Designing an antibody Fv against an acylphosphatase-like domain-containing protein from a marine sediment metagenome

Target sequence: MVDKYVHIKVKGYVHGVGFRFYAIRYADKLNINGTVRNKYDGSVEIYAEGKEEDINKFIEVIRTGPRSAVIKEVIIDEYKKSRDYNTFDIIF

Starting Fv, numbered sequentially along each chain: VH: EVKLQQSGAELVKPGASVKLSCTASGFTINDYYIHWVKQRPGQGLEWIGRILHGAGRIKYDPKFQGKATITVDMYSNIAYLRLTSLTSEDTAVYYCGRDNESQALGLWGAGTTVTVSS VL: DIELTQSPSSVPVTLGESVSISCRSSTSIPDYDGDTYLYWFLQRPGQSPQLLIYYVSNRFSGVSDRFSGSGSGTDFTLRISRVEAGDFGVYYCLQYNNGLTTFGSGTKLEIK

Computed backbone of the complex, before any changes:
């Protein structure tokens, strides 16, 4: 049952390091729906929805990042109303 | 130069299948969404679906499920659209397009005309 | 199903005039940290579509500042100032929502 919804912003050297594909891989493993995109300011933005325990695991995966990433800050804000995602996708 | 080159016009009989190609130059097709778009003569644009092959992501408009199959050969850098059980309703120009890094469908092929004629 | 209805379906315009084209979505288009996934394309006669505007109001590279987009929620507008000969063709809005892409019904801009 999907019961936790988070907006995640990842700052650092996180573009061009396979971050978006990394996020898809773990979202699929953890049954997370949502989106990931590169933002013009150099950050990575994620919307993630799933079971609370799976979201908590996903957050830890994002804090780790792919091997080439240098993560300086991870900002997490929970939101209240589901955006009704049914898959996890890269968007632009 | 970054571009998409589409295969030539097809004249096919009802009930047959056709496979259209979209060859990428200047970028790795496996890493981008490739979209397919249909346009019947004198009519508007209809989104068929998209593929991000490197991430295993394929999506179709429900109207095209069972009609269209989108694939990628990452070694040749070609995306394909296969259309089956062709009817006169399938006579159209078919475009491929790529999402730009920051914007959807910023790069388009020239289109392939498919004519289904008895 | 999400529908994008454009109005007018056709508009005759004299060179040098300004024109506005409307796109109405059947449902509110979701945003991503303030970015609404609504786009505008031009298809000139015999040509492939070309991107004009992304995220409601941002001009794509090389697009003249005579083109401007605006709107929110379900109602969006493309404005074309000082129409030139190269502006004639069919304009489409497009939206992305939850994995699906939808084109608008189209607006034909033609010489008066």
């Amino acid at each position: 049952m999907v019961d936790k919804y988070v907006h995640i912003k990842v700052k650092g050297y996180v573009h061009g390091v396979g971050f978006r594909f990394y996020a898809i891989r773990y979202a699929d493993k953890l049954n997370i729906n949502g989106t990931v995109r590169n933002k013009y300011d150099g950050s990575v933005e994620i919307y993630a929805e799933g079971k609370e325990e799976d979201i908590n695991k996903f957050i830890e995966v994002i804090r780790t990042g792919p091997r080439s990433a240098v993560i300086k800050e991870v900002i997490i804000d929970e939101y209240k109303k589901s955006r009704d995602y049914n898959t996890f996708d890269i968007i632009f | 130069e970054v571009k998409l080159q589409q295969s030539g016009a097809e004249l096919v009989k009802p009930g047959a299948s056709v496979k259209l190609s979209c060859t990428a130059s200047g970028f790795t097709i496996n890493d981008y969404y490739i979209h397919w778009v249909k346009q019947r003569p004198g009519q508007g644009l209809e989104w068929i679906g998209r593929i991000l092959h490197g991430a295993g992501r394929i999506k179709y408009d429900p109207k095209f499920q069972g009609k269209a199959t989108i694939t990628v050969d990452m070694y040749s850098n070609i995306a394909y659209l296969r259309l089956t059980s062709l009817t006169s309703e399938d006579t159209a120009v078919y475009y491929c397009g790529r999402d730009n890094e920051s914007q959807a469908l910023g790069l388009w092929g020239a289109g392939t005309t498919v004519t289904v004629s008895s | 199903d999400i529908e994008l209805t454009q109005s007018p379906s056709s508009v005759p315009v004299t060179l040098g005039e300004s024109v506005s084209i409307s796109c109405r979505s059947s449902t509110s288009i979701p945003d991503y940290d303030g970015d609404t996934y609504l786009y505008w394309f031009l298809q000139r006669p015999g040509q492939s579509p070309q991107l004009l505007i992304y995220y409601v109001s941002n001009r794509f590279s090389g697009v003249s500042d005579r083109f401007s987009g605006s709107g929110s929620g379900t109602d969006f507008t493309l404005r074309i100032s000082r129409v030139e000969a190269g502006d004639f063709g069919v304009y489409y809005c497009l939206q992305y929502n939850n994995g699906l892409t939808t084109f608008g019904s189209g607006t034909k801009l033609e010489i008066k």

Every structure and binding verdict here comes from computation, and none from measurement.

1. VL Tyr37Ser changes a CDR-L1 tyrosine that hydrogen-bonds to target Arg37 and the Phe92 backbone while resting against Ile91 and Phe92. After this mutation, the binder is predicted to lose much of its affinity relative to the starting design, our first incumbent. No reliable complex emerges. Serine keeps a hydroxyl but probably lacks the reach and surface to replace the ring.

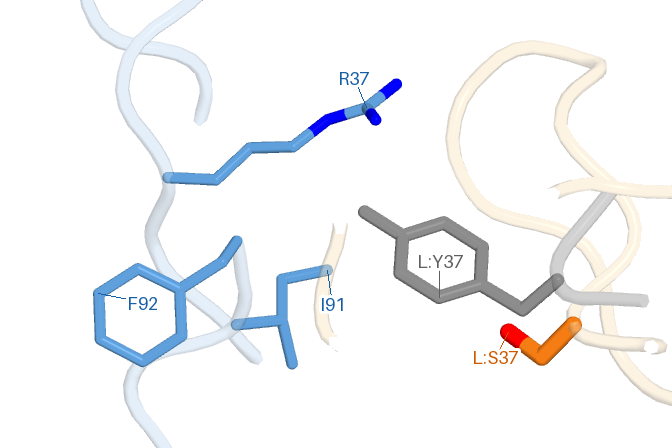
VL Tyr37Ser beside target Arg37, Ile91 and Phe92, with the old side chain gray, the new one orange and target residues blue. Dashes in these pictures mark polar contacts in a single prediction; the text goes by what most predictions agree on, which may be fewer bonds.

2. VH Tyr33Gly, in CDR-H1, removes a ring that covers target Ile90 and Phe92 and hydrogen-bonds to the Ile90 backbone. Against the incumbent, it is computed to be far weaker. Its placement is uncertain. Having no side chain at all may leave this hydrophobic patch uncovered and loosen the loop.

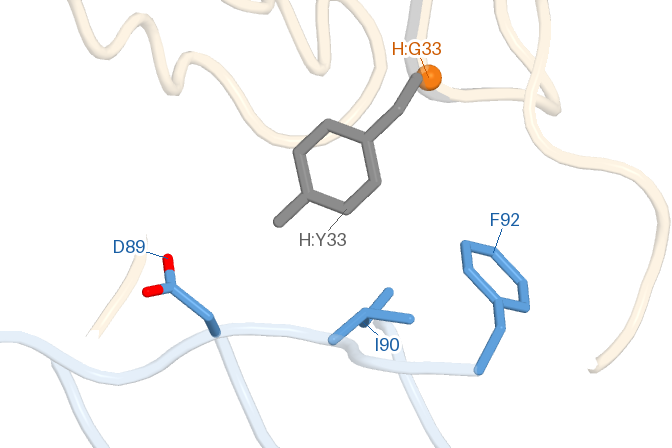
VH Tyr33Gly, overlaid on the earlier pose, with target Asp89, Ile90 and Phe92.

3. VL Asp33Tyr replaces a CDR-L1 acid that pairs with target Lys39, sits near the like-charged Glu45 and makes a backbone hydrogen bond with Tyr47. In predicted binding, the variant is badly impaired, and it has no trustworthy pose. Any relief from repulsion by Glu45 seems outweighed by the lost salt bridge or the added bulk.

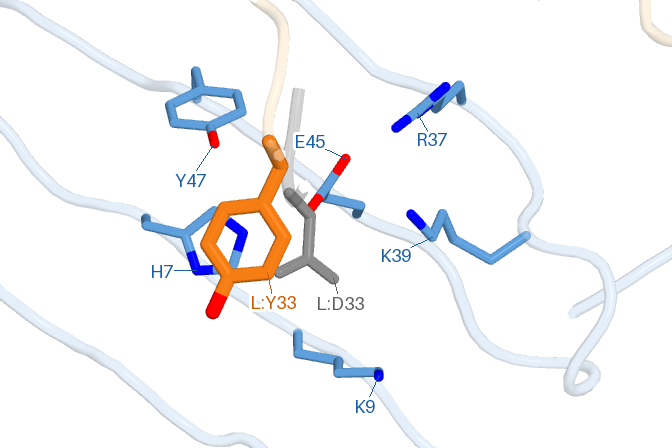
VL Asp33Tyr among target His7, Lys9, Arg37, Lys39, Glu45 and Tyr47.

4. VH Gly54Arg adds a side chain in CDR-H2, where glycine only grazes target Phe21. Binding rises, per the model, and this becomes the incumbent. Arg54 now lies against Phe21. A long, flexible side chain can settle along an aromatic ring, which plausibly adds contact without crowding its neighbors.

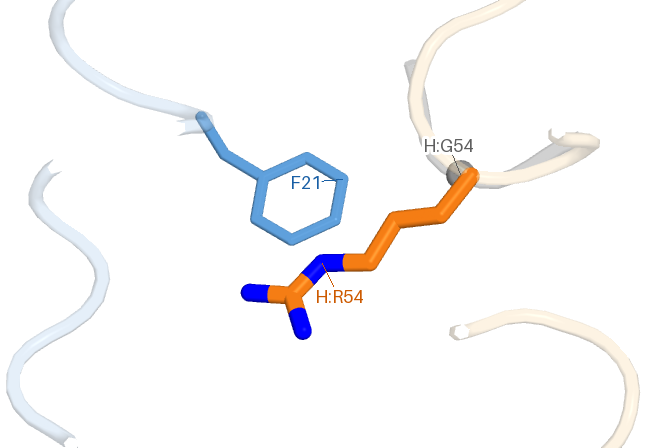
VH Gly54Arg next to target Phe21.

5. VH Arg57Tyr alters a CDR-H2 arginine that forms salt bridges with target Asp28 and Asp89 and hydrogen-bonds to the Phe88 backbone. It is likely a major setback. The model cannot place it convincingly, presumably because a neutral ring cannot link those acids as a cation does.

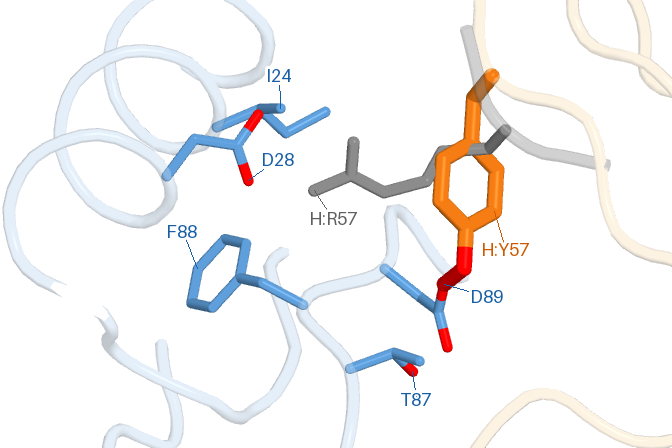
VH Arg57Tyr with target Ile24, Asp28, Thr87, Phe88 and Asp89.

6. VH Arg54Gly, Arg57Tyr, Ser102Glu and Gln103Arg come together. Arg54 contacts target Phe21 and Arg57 holds Asp28 and Asp89. In CDR-H3, Ser102 touches and hydrogen-bonds to target Tyr40, while Gln103 has no consistent partner. The set is a large predicted loss for binding, with no dependable pose. Arg57Tyr alone could account for that, so we learn little about the CDR-H3 mutations.

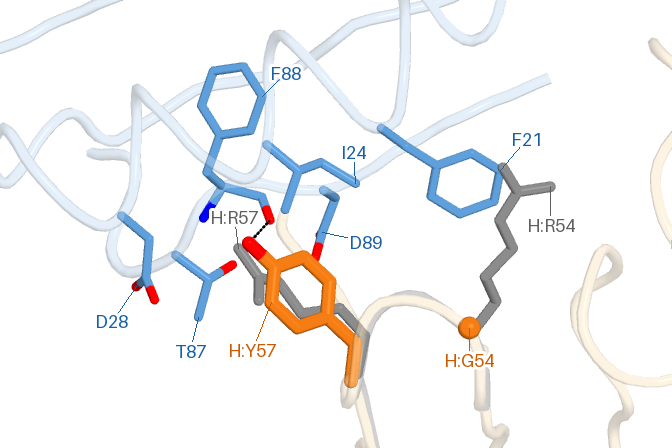
VH Arg57Tyr and Arg54Gly near target Phe21, Ile24, Asp28, Thr87, Phe88 and Asp89.

7. VL Asp33Gln, Asp35Tyr, Tyr37Glu and Asn98Thr are combined. In the incumbent, Asp33 pairs with target Lys9 and Lys39, Asp35 pairs with target Arg37, and Tyr37 covers Ile91 and Phe92. Asn98, in CDR-L3, meets target Tyr85 and the Asp84 backbone. After these mutations, affinity is expected to fall far below the incumbent's. The binding geometry is unresolved. Losing both aspartates and the ring is a plausible cause, though no single mutation can be blamed.

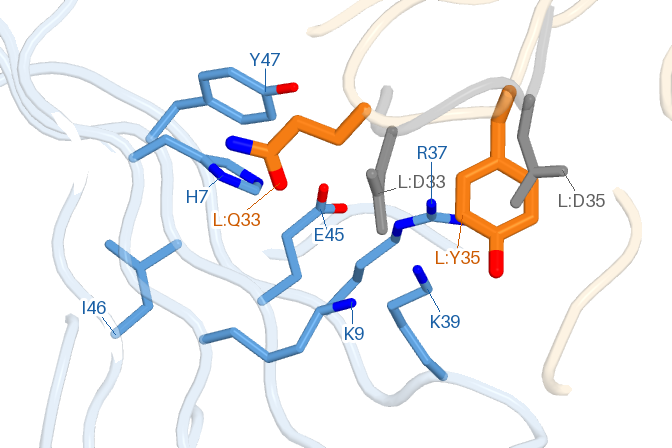
VL Asp33Gln and Asp35Tyr, overlaid on the earlier pose, with target His7, Lys9, Arg37, Lys39, Glu45, Ile46 and Tyr47.

8. VL Asp35Gln neutralizes the CDR-L1 residue that leans on target Arg37 and forms a salt bridge with it. Compared with the incumbent, it is modelled as much weaker. No credible complex forms in the prediction. Glutamine can still hydrogen-bond, so the negative charge, or aspartate's shorter length, appears to matter.

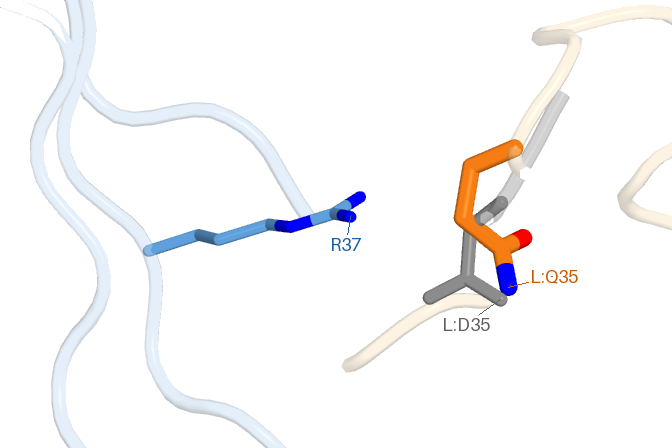
VL Asp35Gln beside target Arg37.

9. VH Arg54Tyr puts a ring in place of the arginine lying on target Phe21. Predicted binding is severely impaired. Tyr54 still contacts Phe21, but VH Leu52 loses that ring, VH Tyr33 stops packing against target Ile90, and VH Arg57 loses its salt bridge to Asp89. VL gains contacts with target Glu45 and the Asn86 backbone, apparently too little to compensate. The rigid ring may be nudging the neighboring VH residues out of place.

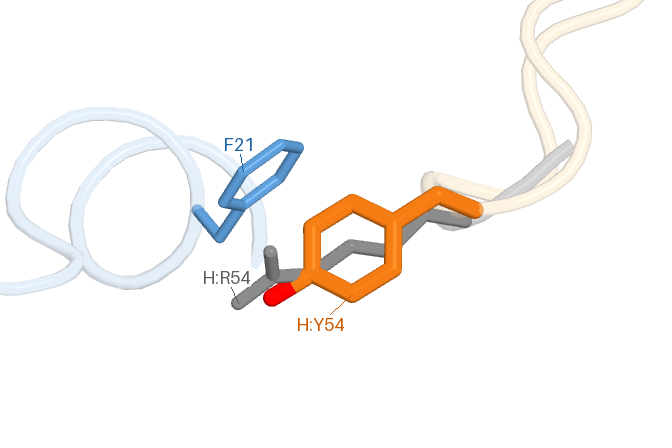
VH Arg54Tyr next to target Phe21.

10. VH Arg50Pro replaces a CDR-H2 residue that forms a salt bridge with target Asp89 in the starting complex. Binding drops sharply, per the model, and the pose is undetermined. Proline removes the charge and may also distort the strand leading into the loop, and this design cannot separate the two effects.

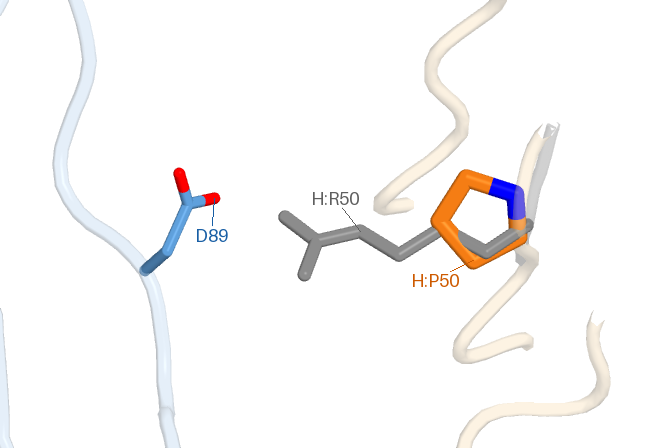
VH Arg50Pro, overlaid on the earlier pose, with target Asp89.

11. VH Leu52Ala trims a CDR-H2 side chain nestled against target Phe21 and Ile90. This is likely a serious setback. The model finds no arrangement it trusts. A methyl group is probably too small to span these hydrophobic residues.

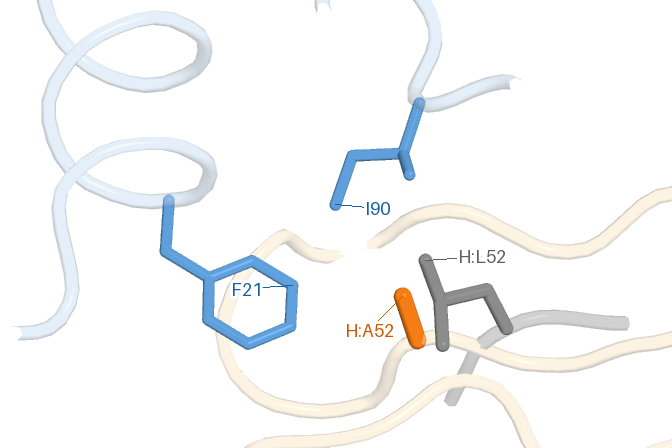
VH Leu52Ala with target Phe21 and Ile90.

12. VL Pro30Thr, Asp33Val, Tyr37Leu and Tyr54Arg are made at once. Pro30 brushes target Arg83, and framework Tyr54 brushes Tyr40. Asp33 engages target Lys9 and Lys39, and Tyr37 bonds to target Arg37 and the Phe92 backbone. The combination is a heavy computed loss for binding, without a reliable pose. Valine and leucine cannot make those polar side-chain contacts, which fits designs 1 and 3, but the individual effects are unknown.

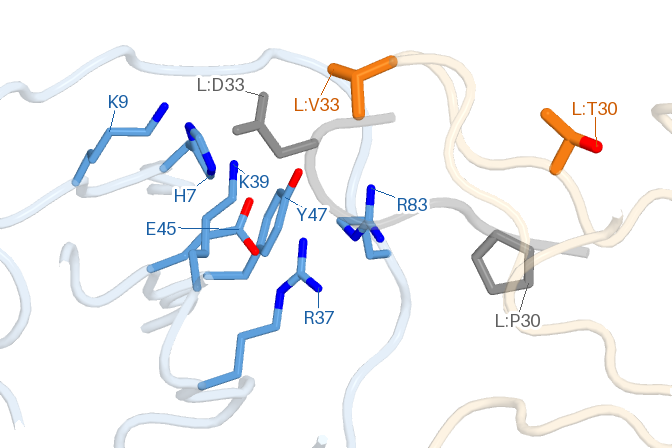
VL Asp33Val and Pro30Thr, overlaid on the earlier pose, with target His7, Lys9, Arg37, Lys39, Glu45, Tyr47 and Arg83.

13. VH Ser102Gln lengthens the CDR-H3 residue that touches and hydrogen-bonds to target Tyr40. After this mutation, the binder is predicted to gain affinity, and it takes over as incumbent, keeping Arg54. Gln102 stays against Tyr40 but hydrogen-bonds to the backbone of target Asn38 instead. The longer neutral side chain seems to reach a partner that serine cannot.

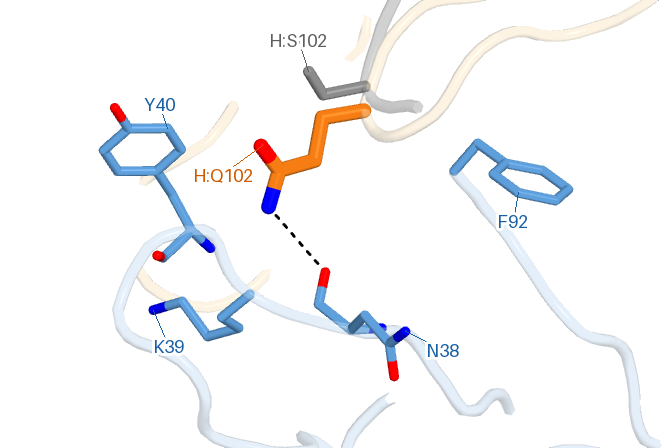
VH Ser102Gln with target Asn38, Lys39, Tyr40 and Phe92.

14. VL Tyr96Arg exchanges a CDR-L3 ring that rests on target Ile91. Against the incumbent, it is computed to be equivalent, so tyrosine stays. Arg96 finds no lasting partner. The ring's contact may be dispensable because VL Tyr32 and Tyr37 also cover Ile91.

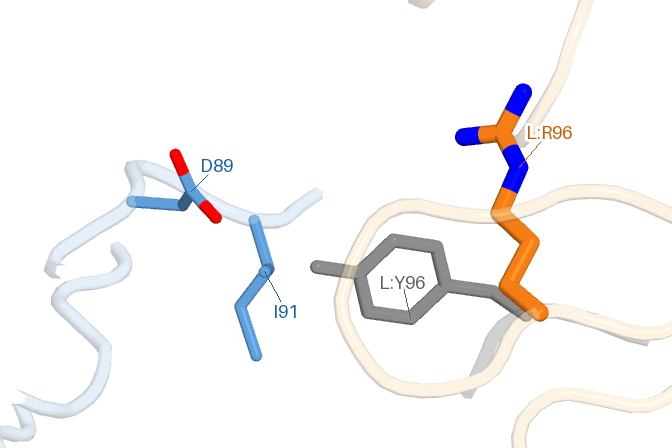
VL Tyr96Arg near target Asp89 and Ile91.

15. VH Glu101Asp shortens a CDR-H3 acid that pairs with target Arg20, hydrogen-bonds to Asn38 and touches Phe92. Predicted binding is essentially unchanged, and the incumbent stands. Aspartate keeps all of these contacts, suggesting that either length can position the carboxylate.

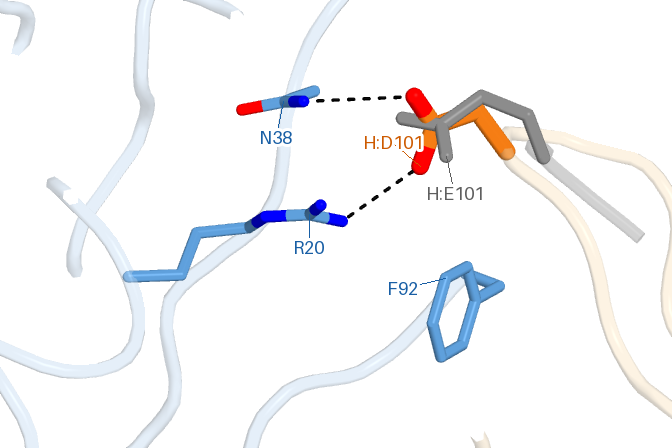
VH Glu101Asp with target Arg20, Asn38 and Phe92.

16. VL Asp31Gln changes a CDR-L1 residue linked to target Arg83 by a backbone hydrogen bond. Binding holds steady, per the model, and the mutation is not kept. The bond survives. Unlike Asp33 and Asp35, this aspartate makes no salt bridge to the target, which probably explains why its charge is expendable.

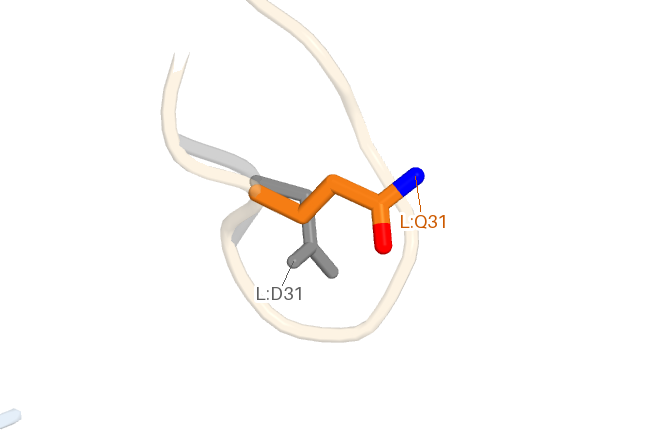
VL Asp31Gln, with no target residue near enough to be drawn.

17. VH Tyr33Asn, Gly56Asn, Ala104Gly and Gly106Ala arrive together. Tyr33 contacts target Ile90 and Phe92, while position 56 in CDR-H2 and positions 104 and 106 in CDR-H3 have no stable target contact. The set is likely an improvement and becomes the incumbent. Asn33 keeps Phe92 but gives up Ile90, Gly104 just skims Phe92, and Asn56 and Ala106 remain uninvolved. VH Gln102 now packs against target Asn38, and VL Tyr54 both packs against and hydrogen-bonds to target Tyr40, while VL Tyr55 loses its bond to target Arg37. A subtle repositioning of the loops could explain the gain, but no one mutation can take the credit.

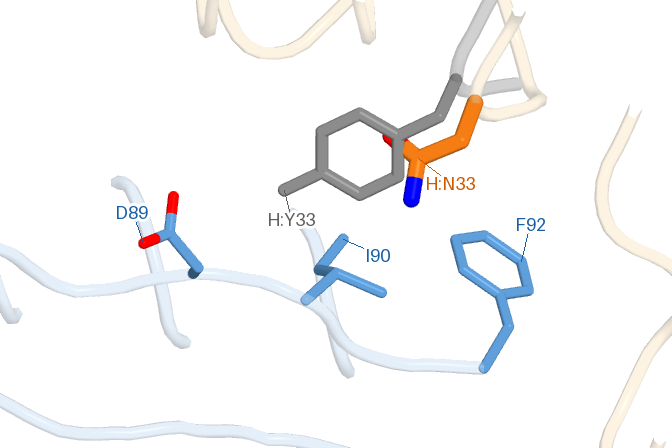
VH Tyr33Asn with target Asp89, Ile90 and Phe92.

Design 17 is the best overall, with a confidently modelled interface and far better predicted binding than the start. It carries VH Tyr33Asn, Gly54Arg, Gly56Asn, Ser102Gln, Ala104Gly and Gly106Ala, with VL unchanged.

Final sequence: VH: EVKLQQSGAELVKPGASVKLSCTASGFTINDYNIHWVKQRPGQGLEWIGRILHRANRIKYDPKFQGKATITVDMYSNIAYLRLTSLTSEDTAVYYCGRDNEQQGLALWGAGTTVTVSS VL: DIELTQSPSSVPVTLGESVSISCRSSTSIPDYDGDTYLYWFLQRPGQSPQLLIYYVSNRFSGVSDRFSGSGSGTDFTLRISRVEAGDFGVYYCLQYNNGLTTFGSGTKLEIK

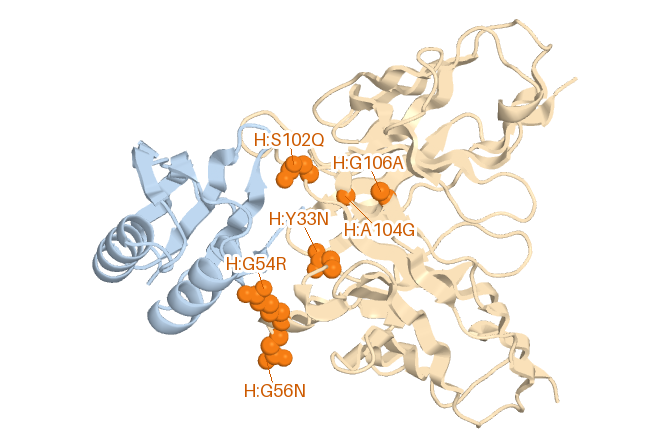
The final complex, with the target pale blue, the binder pale orange and side chains that differ from the start as orange spheres.

For this target, the predictions favor matched charges around well-covered hydrophobic patches. Keep aspartates at VL 33 and 35 facing target Lys9, Lys39 and Arg37, and arginine at VH 57 between target Asp28 and Asp89. Either acid at VH 101 suits target Arg20. Target Phe21 and Ile90 favor leucine at VH 52, with flexible arginine at VH 54 adding cover on Phe21. Target Ile91 and Phe92 favor tyrosine at VL 37, and the loop around target Tyr40 prefers glutamine to serine at VH 102.

The predictions argue against neutralizing VL Asp33, VL Asp35 or VH Arg57, and against shrinking VH Leu52 or VL Tyr37. They also disfavor tyrosine at VH 54, proline at VH 50 and glycine at VH 33, although asparagine works at 33 alongside its companion mutations. VL 31 and 96 look more forgiving.